Swaps in a minibinder against a bacterial NIPSNAP protein

The target is a bacterial NIPSNAP domain-containing protein, or possibly one domain of it, and the binder is an 80-residue minibinder.

Target sequence: MIPRRRHMIVVRDVFQIEPEKMKQAKDEIKQHRQLTAPLGYRLARVMTDLSGDFYTLVFESEFASLADYEKALKNILADKGWQASYGRLRKMIRSGRREIYTVVD

Starting binder: MDEIKRAAFLIKASLIFDPSAKKKDFSEEELEAIARDFLKIARETGGGNPEGREKVRKKYKDISPYFNPFDLAFSYLSQQ

The target's site has a helical side, where Tyr69, Leu73, Leu77, Trp82 and Tyr86 offer nonpolar surface among the charged Glu70, Lys74 and Arg90. Its other side is mostly strands and includes Asp13, Phe15 and the stretch from Ile93 to Ile100. The starting binder meets the site with its first helix, its fourth helix and two loops. All structures and effects here come from a computational model, and none has been checked by measurement. Each design is made from, and compared with, the parent sequence, meaning the best one so far.

Design 1. F9M+F17W+P19I ranks worse than the starting sequence. In the parent, Phe9 and Phe17 of the binder's first helix both lie against target Leu73, while binder Pro19, in the following loop, rests on target Ile93. The variant cannot be placed reliably, so its new contacts are unknown and no single swap takes the blame.

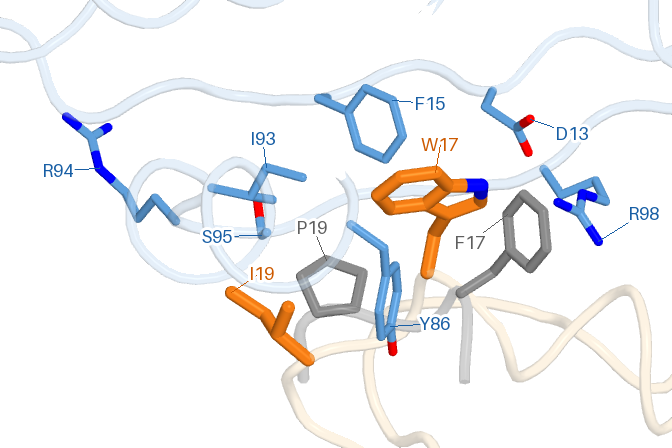
F17W+P19I near target Phe15, Tyr86 and Ile93, with old side chains in gray, new ones in orange and target residues in blue. Only one of the repeated predictions is pictured each time, with dashes for its possible hydrogen bonds; the text follows the consensus of the predictions, so the two can differ.

Design 2. L10K+N68E is a large predicted loss. Binder Leu10, in the first helix, only grazes target Leu73, and binder loop residue Asn68 has no steady partner. Such sparse contacts do not explain the result, and the model finds no dependable arrangement for the newly charged variant.

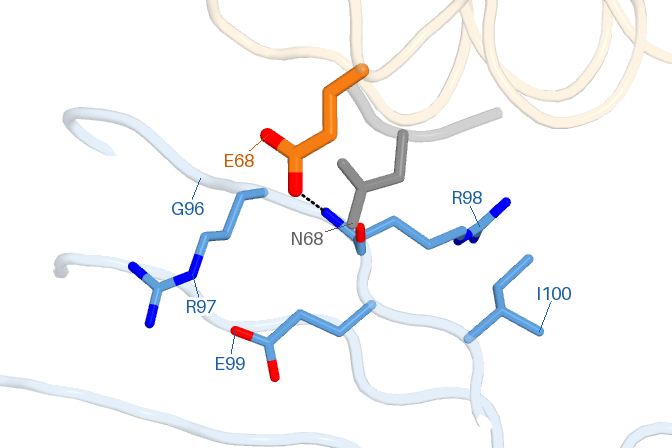
N68E beside the target strand from Gly96 to Ile100.

Design 3. L10A+P69W is predicted to be harmless, but offers no gain and is not kept. Binder Ala10 gives up the faint contact with target Leu73, and binder position 69, in the fourth helix, stays disengaged as either proline or tryptophan. The leucine looks dispensable, which suggests that design 2 suffers from one or both added charges.

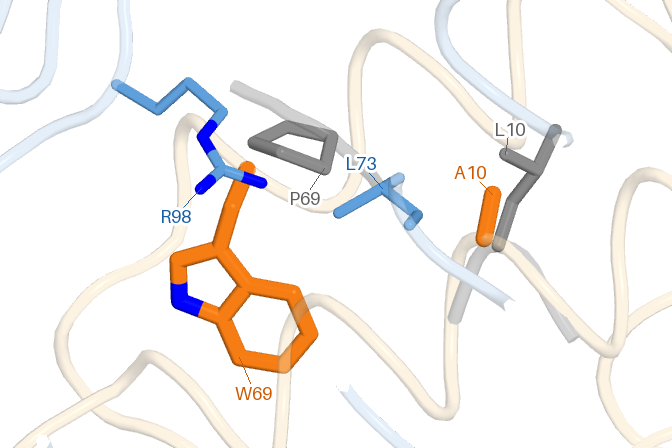
L10A+P69W with target Leu73 and Arg98.

Design 4. With F17E+P19N+N68P, predicted binding is weaker. The parent's Phe17 sits among target Leu73, Ile76, Trp82, Tyr86 and Arg98. A carboxylate would probably pay to shed its water in this mostly nonpolar pocket, but with three swaps and an uncertain placement, that remains an inference.

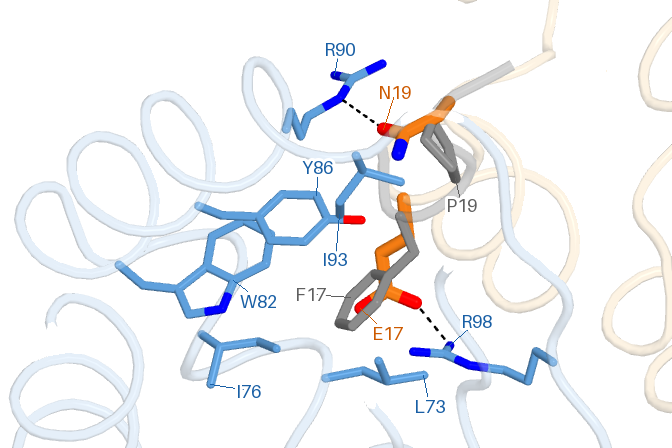
F17E+P19N among target Leu73, Trp82, Tyr86 and Ile93.

Design 5. F67Y leaves the ranking about the same, and the parent sequence stays. Binder Phe67, in the loop before the fourth helix, leans on target Arg98. Tyrosine keeps that contact and extends to target Gly96 and Arg97, while binder Arg6 settles against its salt-bridge partner, target Glu70. The added contacts bring no clear benefit.

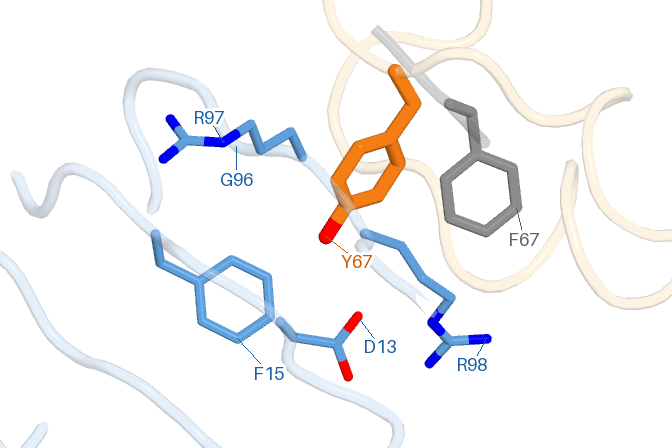
F67Y beside target Gly96, Arg97 and Arg98.

Design 6. R6A+A13P+I16L is predicted to be harmful. All three swaps fall in the binder's first helix. Ala6 cannot form the salt bridge to target Glu70, Leu16 reshapes a side chain that touched target Leu77 and Trp82, and Pro13 lacks the amide hydrogen that a helix uses for bonding. Any of these could matter, and no trustworthy pose emerges.

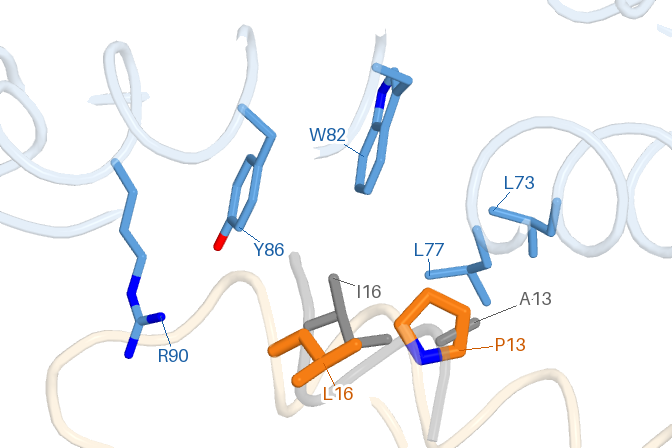
A13P+I16L near target Leu73, Leu77 and Trp82.

Design 7. I16T+L39V+N68A ranks level with the parent sequence and is not carried forward. Binder Thr16 loses target Trp82 but keeps target Leu77 and the backbone hydrogen bond to target Arg90. Binder Val39, in the second helix, has no steady contact. The binder's Ala68 and Leu72 pick up target Arg98 and Leu66 respectively, while its Phe9 leaves target Glu70, so gains and losses may cancel.

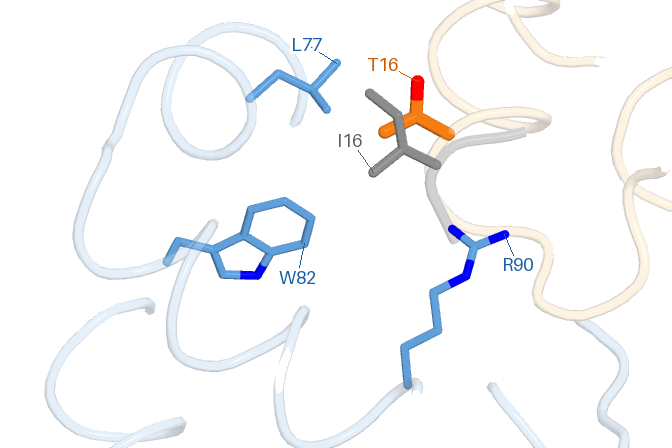
I16T with target Leu77, Trp82 and Arg90.

Design 8. F17Y+F67I gives a predicted loss. It adds a hydroxyl to the binder ring that occupies the pocket by target Trp82, and removes the loop ring lying on target Arg98. The modelled complex is too uncertain to show which matters.

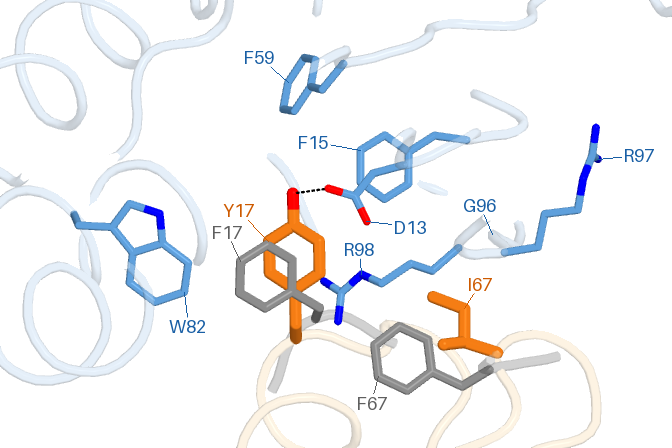
F17Y+F67I near target Phe15, Trp82 and Arg98.

Design 9. F17Y+L72V also ranks worse, again without a reliable placement. In the parent, Leu72 of the fourth helix lies against target Tyr69 and Ile100, and valine has less reach. Still, the swap shared with design 8 raises the suspicion that tyrosine fits poorly at binder position 17.

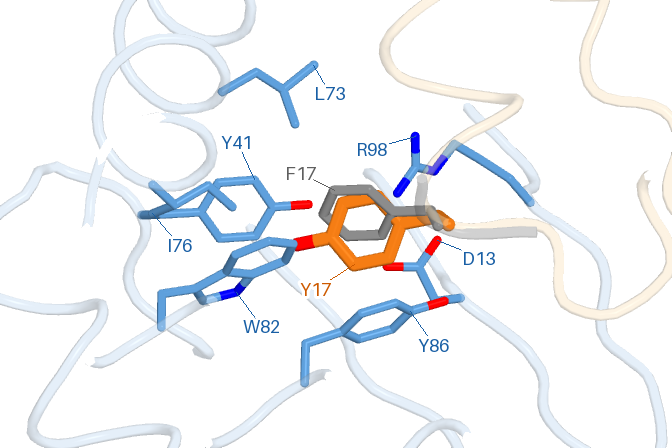
F17Y among target Leu73, Ile76, Trp82 and Tyr86.

Design 10. F17M+Y66M makes predicted binding far stronger and becomes the parent sequence. Binder Met17 still touches target Leu73, Ile76 and Trp82 and keeps the backbone hydrogen bond to target Tyr86. In the binder loop, Tyr66 only brushed target Gly96 and Arg97, whereas Met66 lies along target Ile93, Ser95 and Gly96. Target Arg98 gains a hydrogen bond from binder Ser14 and a salt bridge from binder Asp71, and binder Ser75 reaches target Leu66. Flexible, nonpolar methionines may let the surfaces fit more closely than rigid rings do, though neither swap can be credited alone.

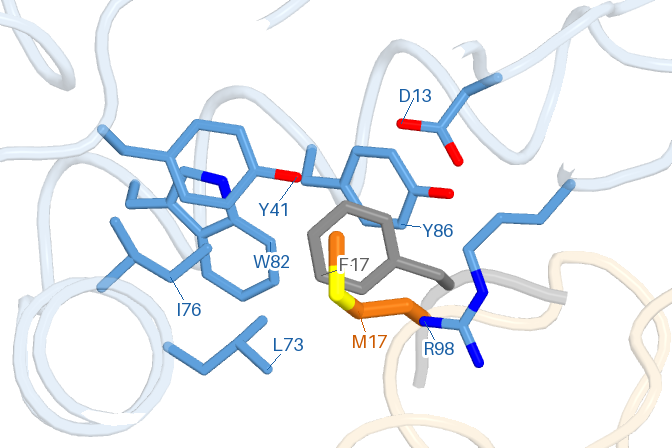
F17M among target Leu73, Ile76, Trp82 and Tyr86.

Design 11. L72V alone is predicted to be harmless, and is not kept. Binder Val72 holds the same target partners, Tyr69 and Ile100. The binder's Met66 and Phe67 add contacts, while its Leu10, Ser14 and Pro19 shed some. This tolerance points further toward F17Y as the trouble in design 9, although the parent has since changed.

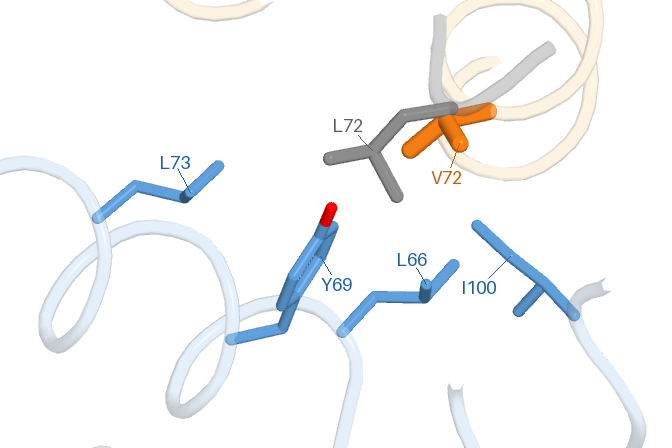
L72V with target Leu66, Tyr69 and Ile100.

Design 12. F9V weakens predicted binding. Binder Phe9 spans target Glu70, Leu73, Lys74 and Leu77, and valine reaches only Lys74. Target Arg98 also loses its bonds to binder Ser14 and Asp71, and new contacts from binder Leu10 and Leu72 do not compensate. This isolated swap suggests that covering the target helix takes a broad side chain.

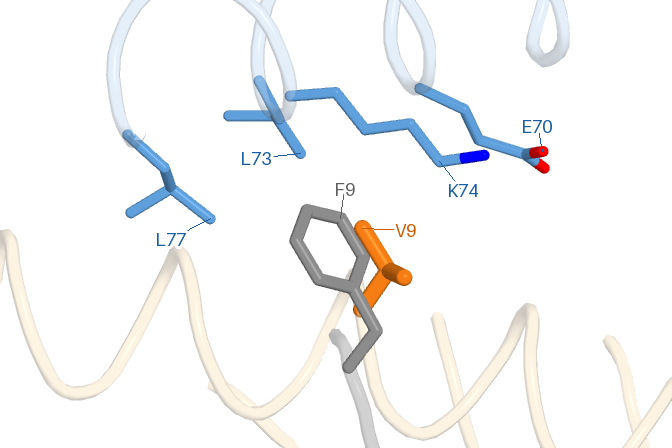
F9V facing target Glu70, Leu73, Lys74 and Leu77.

Design 13. S14G is a predicted gain and enters the parent sequence. Binder Ser14, in the first helix, hydrogen-bonds to target Arg98, whereas glycine makes no lasting contact. However, binder Met66 gains a backbone-to-backbone hydrogen bond with that arginine, and binder Met17 adds packing against target Leu77 and Tyr86, while a few contacts elsewhere lapse. Removing the side chain may give its neighbours room to seat better.

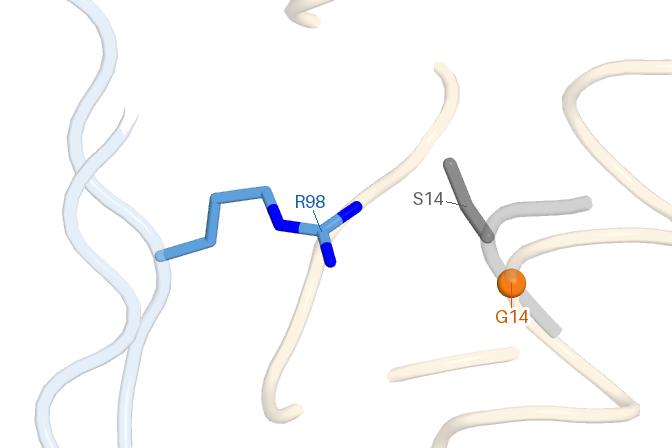
S14G beside target Arg98.

Design 14. P19D+F67Q ranks far worse. The parent's Pro19 rests on target Ile93, and its Phe67 on target Phe15 and Arg98. Polar replacements plausibly spoil the nonpolar packing of both loops, and losing proline may loosen the first, but no credible pose is available to confirm this.

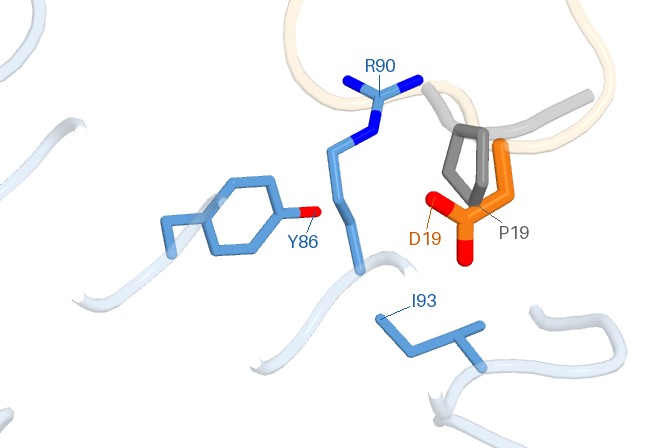
P19D laid onto the parent's pose, with target Tyr86, Arg90 and Ile93.

Design 15. S20T+G48N+F67Y is predicted to be helpful, and all three loop swaps are carried forward. Binder Tyr67 gives up target Phe15 but stays against target Arg98, adding a backbone hydrogen bond to it and a hydrogen bond to target Tyr86. Binder Thr20 just grazes target Arg94, and binder Asn48 has no steady partner. The contacts make tyrosine a plausible contributor, yet it was neutral alone in design 5, so the gain may depend on the newer parent or on the accompanying swaps.

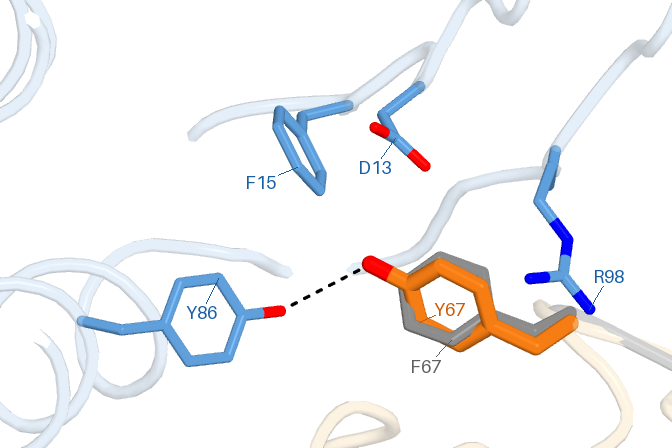
F67Y with target Asp13, Phe15, Tyr86 and Arg98.

Design 16. With A13W+D18W, predicted binding is much weaker. Binder Ala13 lightly touches target Leu77 from the first helix, and binder loop residue Asp18 makes a backbone hydrogen bond to target Arg90. Tryptophan may be too bulky at either position, though the model cannot settle on where this variant sits.

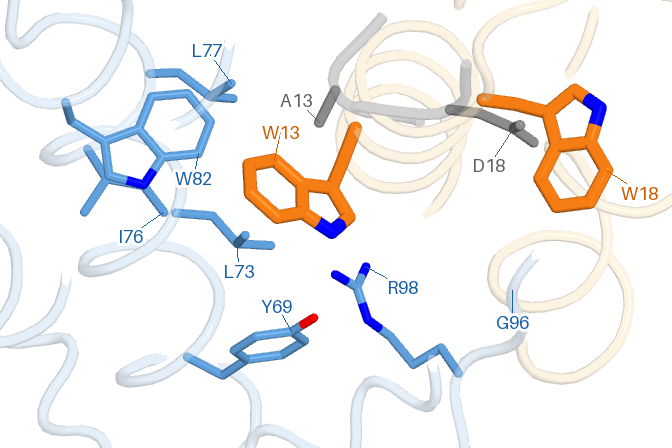
A13W+D18W near target Leu73, Leu77 and Trp82.

Design 17. F9W+M17V+P19S brings a large predicted loss. It enlarges the binder ring over target Leu73 and Leu77, puts a short, branched residue where methionine met target Trp82 and Tyr86, and removes the proline lying on target Arg90 and Ile93. With three packing positions changed and the pose unresolved, the causes cannot be separated.

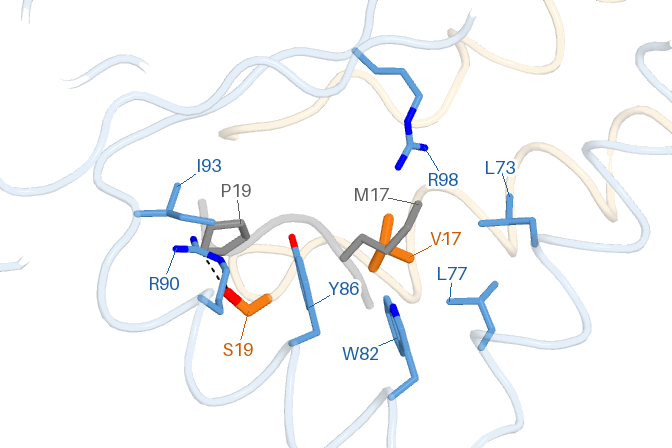
M17V+P19S near target Trp82, Tyr86, Arg90 and Ile93.

The best overall is design 15, which carries S14G+F17M+S20T+G48N+Y66M+F67Y. It ranks far better than the start, and its interface is predicted with confidence.

Final binder: MDEIKRAAFLIKAGLIMDPTAKKKDFSEEELEAIARDFLKIARETGGNNPEGREKVRKKYKDISPMYNPFDLAFSYLSQQ

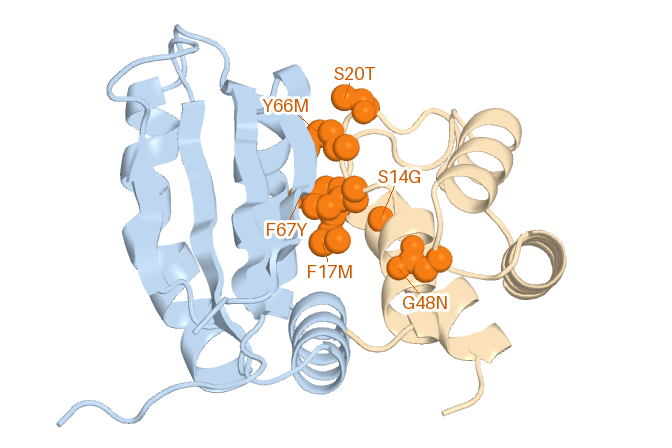
The final complex, with the target in pale blue, the binder in pale orange and side chains that differ from the start as orange spheres.

On the target's helical side, the predictions favor well-fitted nonpolar side chains. Binder position 9 does best with phenylalanine, spread from target Glu70 to Leu77. Binder position 17 does best with methionine, introduced together with Met66, against target Leu73, Trp82 and Tyr86. Glycine is preferred to serine at binder position 14. Around these, binder Arg6 pairs with target Glu70, binder Ile16 and Asp18 make backbone hydrogen bonds to target Arg90, and binder Pro19 covers target Ile93.

Along the strands, the favored binder loop has a flexible Met66 over target Phe15, Ile93 and Gly96 and an aromatic Tyr67 bonded to target Tyr86, with both making backbone hydrogen bonds to target Arg98. From the binder's fourth helix, leucine or valine at position 72 covers target Tyr69 and Ile100, and binder Tyr76 bonds to the backbone of target Leu66 and Glu70.

The clearest thing to avoid is shrinking binder position 9 to valine. On the weaker evidence of combined swaps, the predictions also disfavor larger rings, glutamate or valine at binder position 17, proline or tryptophan at 13, replacing the proline at 19, losing the ring at 67, and adding charges at 10 and 68.